Researcher: This site on a bacterial cytotoxin mixes oily side chains with long, positively charged ones. How does a nanobody cover the first kind while satisfying the second?

The target is: MKIIRSPRFDRAYKKLPNEIKELFKNKFRLFISSNMKHPSLRVKRIKGTKDIWEASIGMNYRFTFQKIESNVNLRVIGGHKVVEKP

The starting nanobody is: EVQLVESGGGVVQPGGSLRLSCAASGFTFSSDHMYWYRQAAGIERELIASIDPSGTAYYVDSVKGRFTISRDNSENTMYLQMNSLRAEDTGLYYCAADDDPDLFKLSPDNFYWGQGTLVTVSS

Structure prediction before any mutation:
Amino acid sequence: MKIIRSPRFDRAYKKLPNEIKELFKNKFRLFISSNMKHPSLRVKRIKGTKDIWEASIGMNYRFTFQKIESNVNLRVIGGHKVVEKP
Amino acid sequence: EVQLVESGGGVVQPGGSLRLSCAASGFTFSSDHMYWYRQAAGIERELIASIDPSGTAYYVDSVKGRFTISRDNSENTMYLQMNSLRAEDTGLYYCAADDDPDLFKLSPDNFYWGQGTLVTVSS
């Protein structure tokens, strides 16, 4: 599984509070090592979208991604409102 | 040279217990994330437990409450205590480690892997 980051994801990530960046690092390591299956990530497809998924990192923060073959394209990270424009 | 060597596998009856060990050499064990994976026949290798450098552990639901991962940094060894074993726990158990400082290049393909130790749960 290869990780591809969008510029939108990178800009949003840089703006996160340091505490949230640390939560993301821990959860993303679980995301990779468990092949997205760890229950705490609460991975689910976002309704009304064509194969856009979300994963929880806690404290009402999450990130969105697409699965394309063996790749994961990270789209955005932020609070609960990211599911409105994923 | 990095080496991970699993031991402690064997044949046990359902409800039994086993303790697996993973002896590590050739890297800075105390700063790395460590993992236990298992592979049943005909199934892809799956993560079952992980432990970070601080000793914080994570488990998949199927083993939570039955398995305990731990690490002893002074011995460069990780353990998996497996209790209440079931037939579906049968498989080849691998330890793995990652020392990649770039989070976004993290991939299980780039972990260090042991050769595995076989656990058979049968009556």

Modeller: Numbering sequentially along each chain, binder D98 forms a salt bridge with target R29, which also hydrogen-bonds to binder H33. The binder's CDR3 loop lays L103, F104, L106 and P108 against a surface that includes target F9, F24, F28 and I32. Binder Y35 meets target S33, and binder Y58 meets target L30. All structures and binding effects here are computed estimates that experiments would need to confirm.

Researcher: Is the S50R and D109I variant affinity-enhancing, affinity-reducing or neutral?

Modeller: Affinity-reducing, as predicted. Binder S50, in CDR2, only grazes target L30, and binder D109, in CDR3, has no lasting partner. Arginine may be too bulky or too positive near target R29, but the variant cannot be placed reliably, and either change could be responsible.

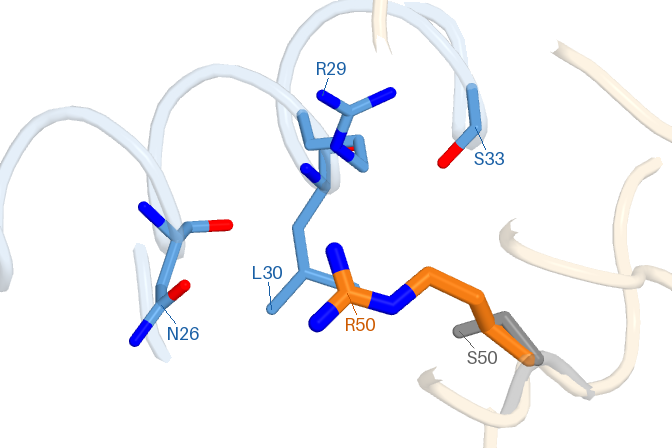
S50R laid onto the earlier pose, with the old side chain gray, the new one orange, and target N26, R29, L30 and S33 blue. Dashes in these pictures mark polar contacts in a single prediction; the text follows the consensus of the predictions, so the two can differ.

Researcher: Is binding lost or gained with F104L?

Modeller: It is predicted to decline. Binder F104 nestles among target R5, F9, F24, F28 and L74. The variant's position is uncertain, but leucine probably fills this largely aromatic pocket less well than a broad, flat ring.

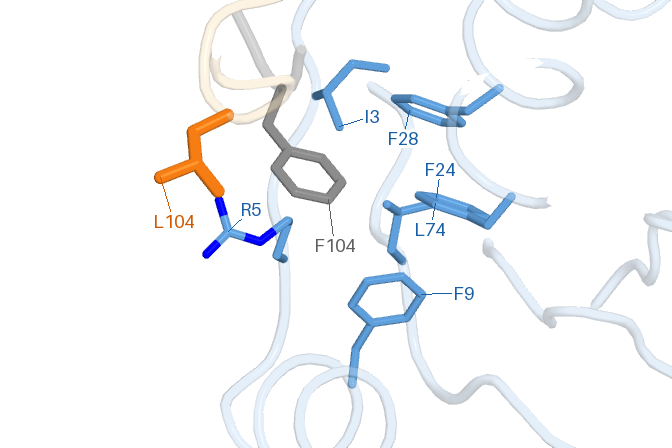
F104L with target I3, R5, F9, F24, F28 and L74.

Researcher: With Y35F and F104W, is binding tightened or loosened?

Modeller: Loosened, by the look of the prediction. Binder Y35, in CDR1 against target S33, loses its hydroxyl, while the pocket residue gains a larger ring system. Either could spoil the fit, and there is no dependable structure to show which.

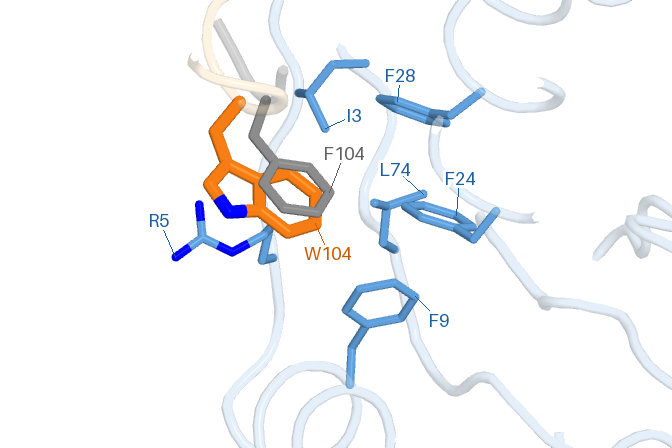
F104W with target I3, R5, F9, F24, F28 and L74.

Researcher: How would you describe the impact of Y58V with F104W?

Modeller: Negative, most likely, in the prediction, with the new contacts unclear. Valine in CDR2 has less reach than the tyrosine lying against target L30. Both variants carrying W104 fare worse, which suggests crowding in the pocket, though neither isolates that change.

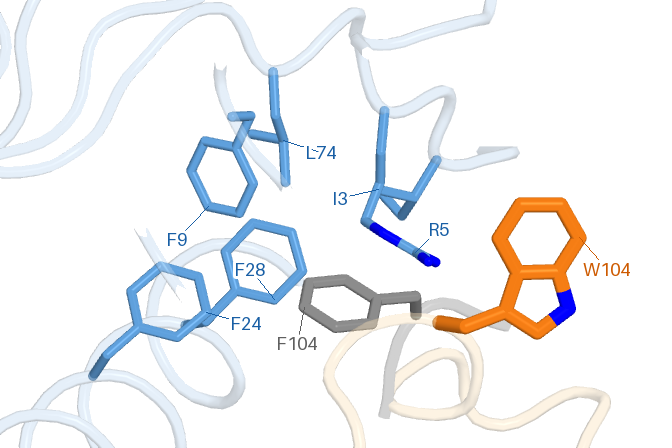
F104W amid target I3, R5, F9, F24, F28 and L74.

Researcher: How would you classify Y58S alone?

Modeller: As affinity-reducing, by computation. Serine keeps a hydroxyl but gives up the ring that covers target L30. The variant has no trustworthy placement, so lost nonpolar contact is a plausible explanation only.

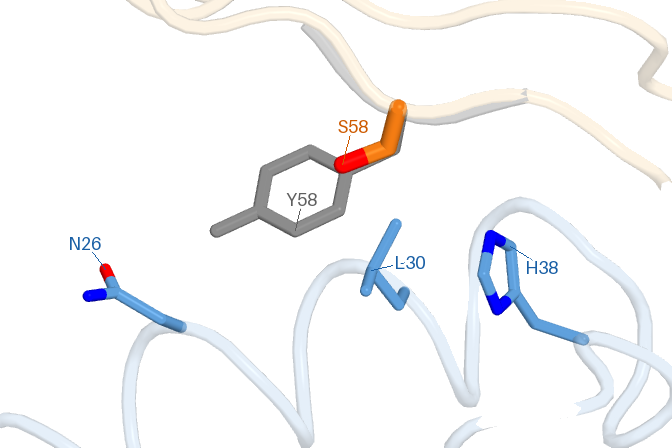
Y58S laid onto the earlier pose, beside target N26, L30 and H38.

Researcher: Is binding gained or lost with H33E and Y35S?

Modeller: Predicted binding declines sharply. These CDR1 changes remove the histidine that rests against and hydrogen-bonds to target R29, along with the ring against target S33. Glutamate could in principle pair with arginine, but no reliable arrangement emerges. Losing both rings may cost more than the added charge repays. The starting sequence remains the working design.

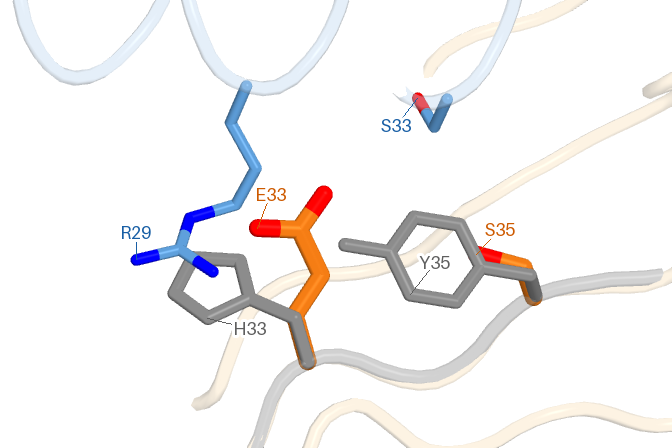
H33E and Y35S laid onto the earlier pose, with target R29 and S33.

Researcher: Do L103I and P108I tighten or loosen binding?

Modeller: They tighten it greatly in the prediction, and this becomes the working design. Binder I103 retains leucine's contacts with target K25, F28 and R29 but leaves F24. Binder I108 keeps proline's contact with target I32 and adds S33, while binder F104 parts from target F28. Branched side chains may fit the helical surface better, or replacing proline may let the loop settle differently. Neither change can take the credit alone.

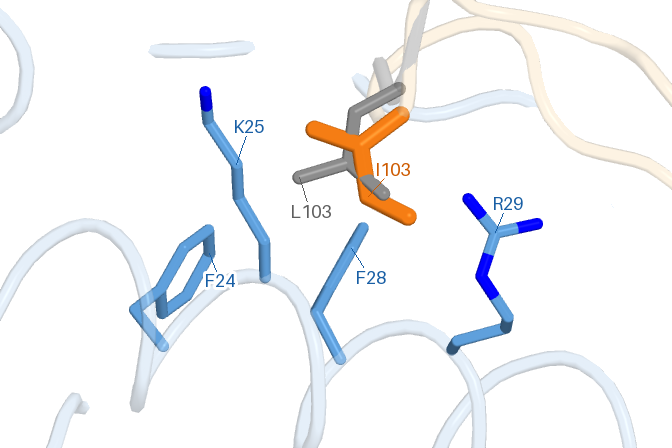
L103I with target F24, K25, F28 and R29.

Researcher: What is the impact of D100E?

Modeller: Positive, the prediction says, so it joins the working design. This CDR3 residue keeps its negative charge and grows by one methylene group. Extra reach might suit the nearby target R29, but both versions only brush it, so the contacts do not explain the gain.

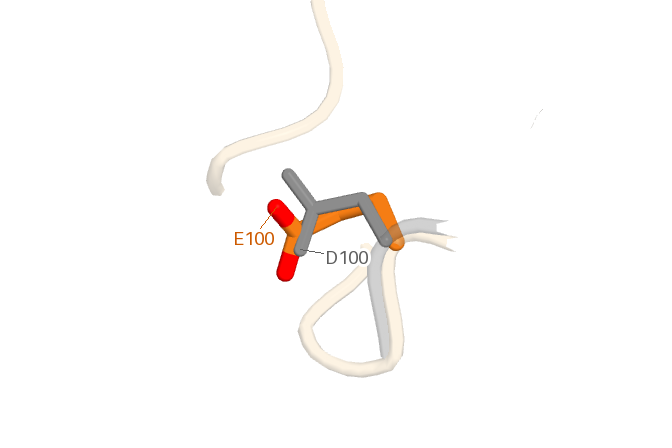
D100E, with no target residue close enough to be drawn.

Researcher: Does E100R with S107D enhance affinity, reduce it or leave it alone?

Modeller: It is expected to reduce it. Binder position 100 still skims target R29, but now carries a like charge that may repel it. Binder S107, also in CDR3, lightly touches target M1 and I32, whereas aspartate reaches only M1. The two effects cannot be separated.

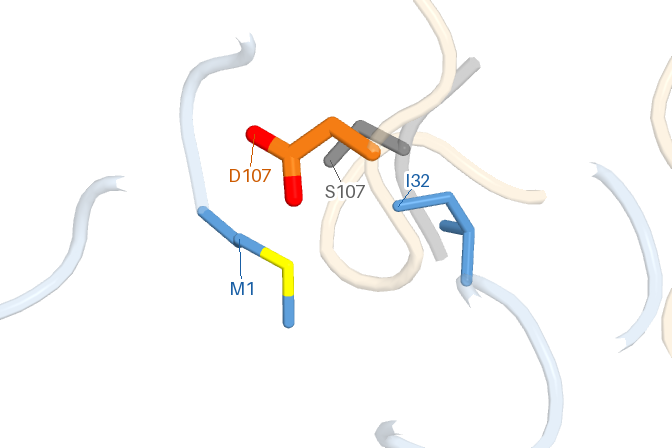
S107D with target M1 and I32.

Researcher: Is binding lost, gained or preserved with Y59H and F104Y?

Modeller: It declines in the model. In CDR2, binder H59 makes a backbone hydrogen bond to target H38, which Y59 only grazes in the working design. Binder Y104 keeps the existing pocket contacts and adds target I3, and binder I103 reaches target F24. Added contacts need not mean a better fit: burying a hydroxyl in an oily pocket may be costly, though the histidine could also contribute.

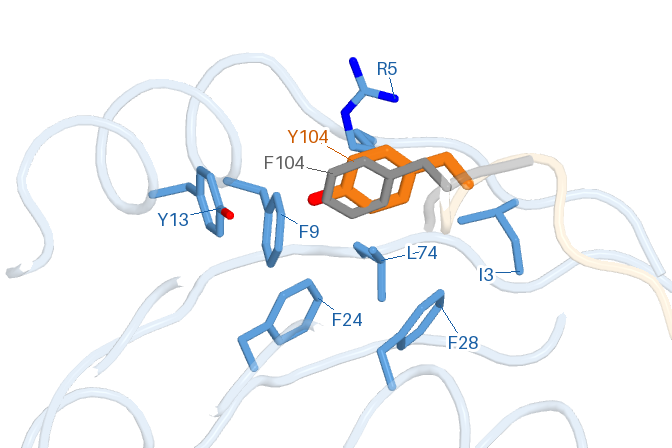
F104Y with target I3, R5, F9, Y13, F24, F28 and L74.

Researcher: With D98I and S107V, is binding tighter or looser?

Modeller: Much looser, as modelled. Isoleucine at CDR3 position 98 removes the salt bridge to target R29, and binder H33 loses its hydrogen bond to that arginine. Binder D61 and I108 also leave target P39 and I32, respectively. In exchange, binder V107 settles against target M1 and I3, binder F104 reaches I3 too, and binder D109 hydrogen-bonds to the M1 backbone. The damage around R29 probably outweighs these additions, although D98I is not isolated.

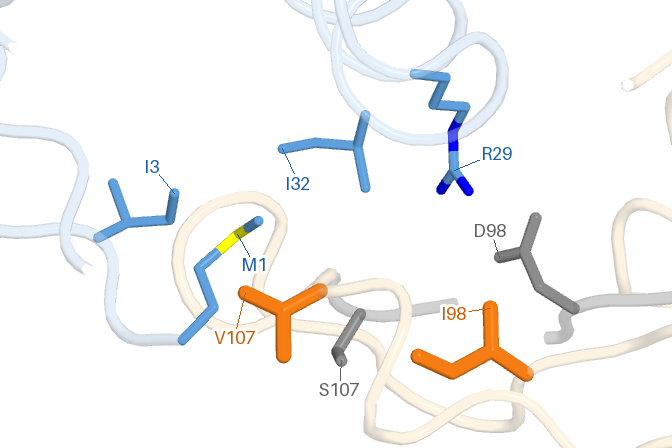
S107V and D98I with target M1, I3, R29 and I32.

Researcher: How would you describe the effect of D32Y and D99N?

Modeller: Positive, by the computed estimate, and both enter the working design. Neither position, in CDR1 and CDR3 respectively, holds a steady target contact before or after, and binder I108 slips off target S33. The contacts therefore leave the gain unexplained. Removing two negative charges might help the loops adopt their bound shape.

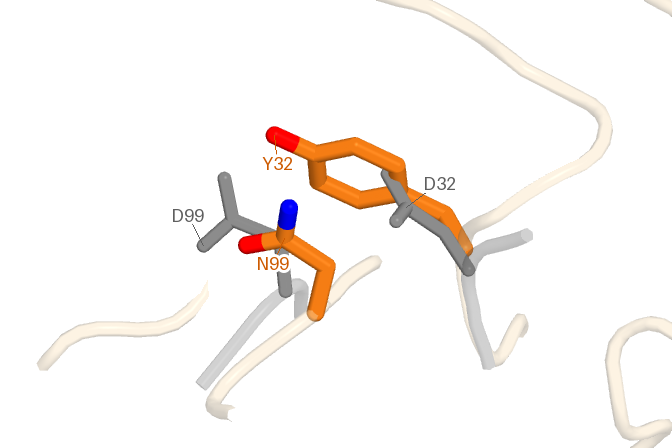
D32Y and D99N, with no target residue near enough to be drawn.

Researcher: How does the Y35L and Y58F variant classify?

Modeller: Strongly affinity-reducing, in the prediction. Binder L35 scarcely reaches target S33, where tyrosine sits snugly. Binder F58 keeps the contact with target L30 and adds H38. That points toward the lost ring at 35, but the missing hydroxyl at 58 may matter too. Binder I108 regains target S33 without rescuing the variant.

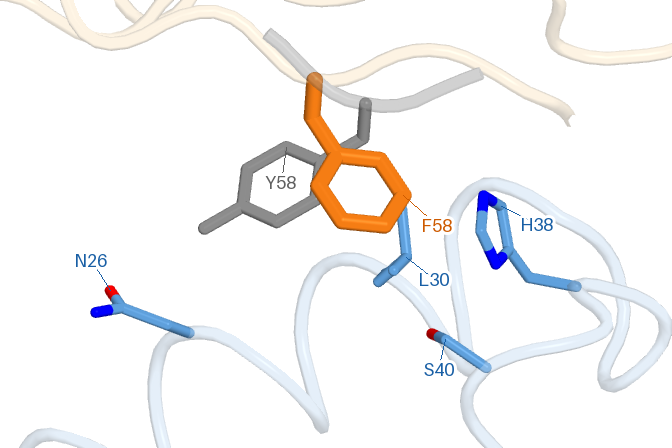
Y58F with target N26, L30, H38 and S40.

Researcher: Is binding lost or gained with Y58I and I103G?

Modeller: It is expected to fall steeply, and the variant's placement is uncertain. The binder gives up both the ring over target L30 and the side chain against target K25, F28 and R29. Glycine probably leaves a gap and makes CDR3 more flexible, raising the cost of holding it in place.

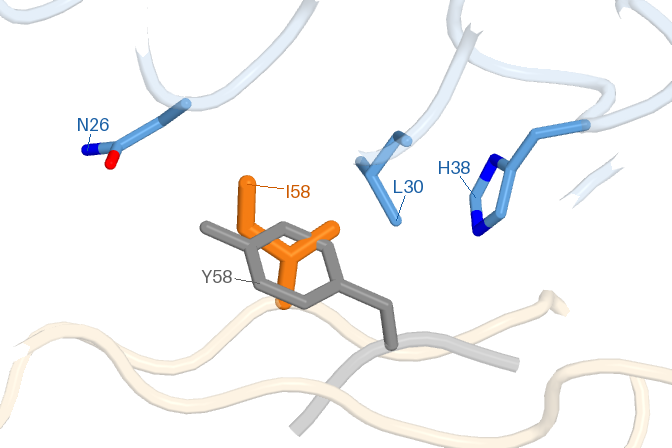
Y58I with target N26, L30 and H38.

Researcher: On the present working design, does F104L tighten or loosen binding?

Modeller: It loosens predicted binding considerably. Binder F104 now contacts target R5, F9, Y13, F24 and L74. Leucine keeps R5 and F24 and picks up F28, but loses F9, Y13 and L74. As a lone change, it supports the inference that this pocket needs size and shape as well as hydrophobicity.

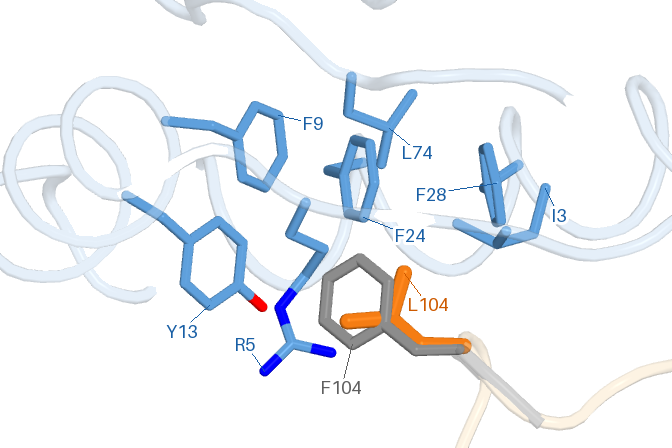
F104L with target I3, R5, F9, Y13, F24, F28 and L74.

Researcher: What impact does Y59W have?

Modeller: Negligible, most likely: predicted binding is about the same, and the working design keeps Y59. Both residues make a backbone hydrogen bond to target H38, an interaction that presumably depends little on which ring is attached.

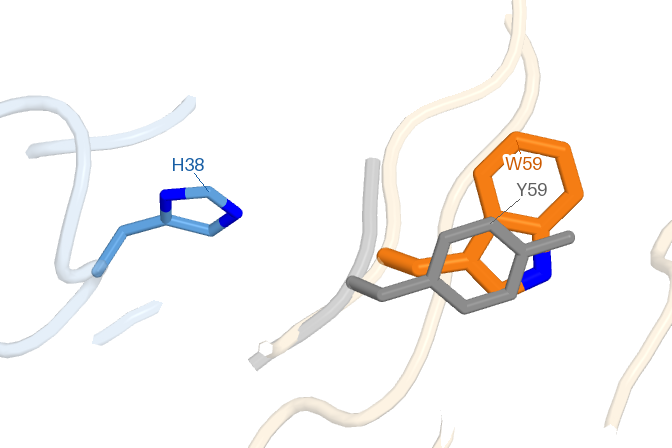
Y59W with target H38.

Researcher: Is I103E affinity-enhancing, affinity-reducing or neutral?

Modeller: Affinity-reducing, as computed. Binder E103 keeps contact with target K25 and F28, adds F24 and hydrogen-bonds to Y13, but loses R29. Stripping water from a carboxylate beside aromatic rings probably costs more than the new bond returns.

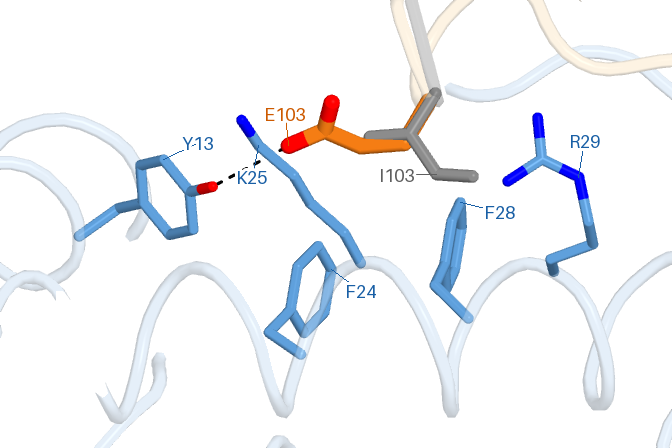
I103E with target Y13, F24, K25, F28 and R29.

Researcher: Which design comes out best overall?

Modeller: The one carrying D32Y, D99N, D100E, L103I and P108I. It is predicted to bind far better than the start, with a confidently modelled interface.

Its sequence is: EVQLVESGGGVVQPGGSLRLSCAASGFTFSSYHMYWYRQAAGIERELIASIDPSGTAYYVDSVKGRFTISRDNSENTMYLQMNSLRAEDTGLYYCAADNEPDIFKLSIDNFYWGQGTLVTVSS

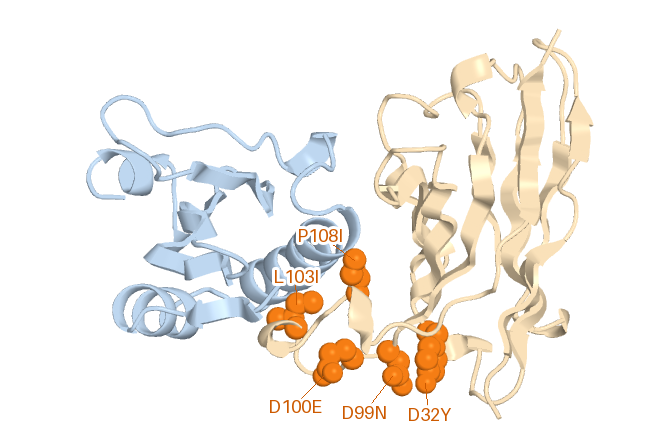
The whole final complex, with the target pale blue, the binder pale orange and the side chains that differ from the start as orange spheres.

Researcher: So what does this target want from a binder?

Modeller: The predictions favor a well-fitted hydrophobic CDR3. That means phenylalanine at binder 104 for the pocket around target F9, F24 and L74, and isoleucines at binder 103 and 108, supported as a pair. Together with binder L106, these cover the target helix from K25 to I32.

They also favor polar partners for target R29: aspartate at binder 98, histidine at 33 and glutamate at 100, which makes a backbone hydrogen bond to the arginine in the final model. Tyrosines at binder 35 and 58 cover target S33 and L30, while binder 59 accepts tyrosine or tryptophan. Binder framework residues Y37, L47, V60 and D61 extend the interface across target S33, S34 and P39. The binder's Y32 and N99 pair is favored without any steady contact.

The predictions argue against leucine at 104, an acid at 103 and serine at 58. Less firmly, because the changes come in pairs, they discourage tyrosine or tryptophan at 104, glycine at 103, a smaller side chain at 35, and removing or reversing the negative charges that face target R29.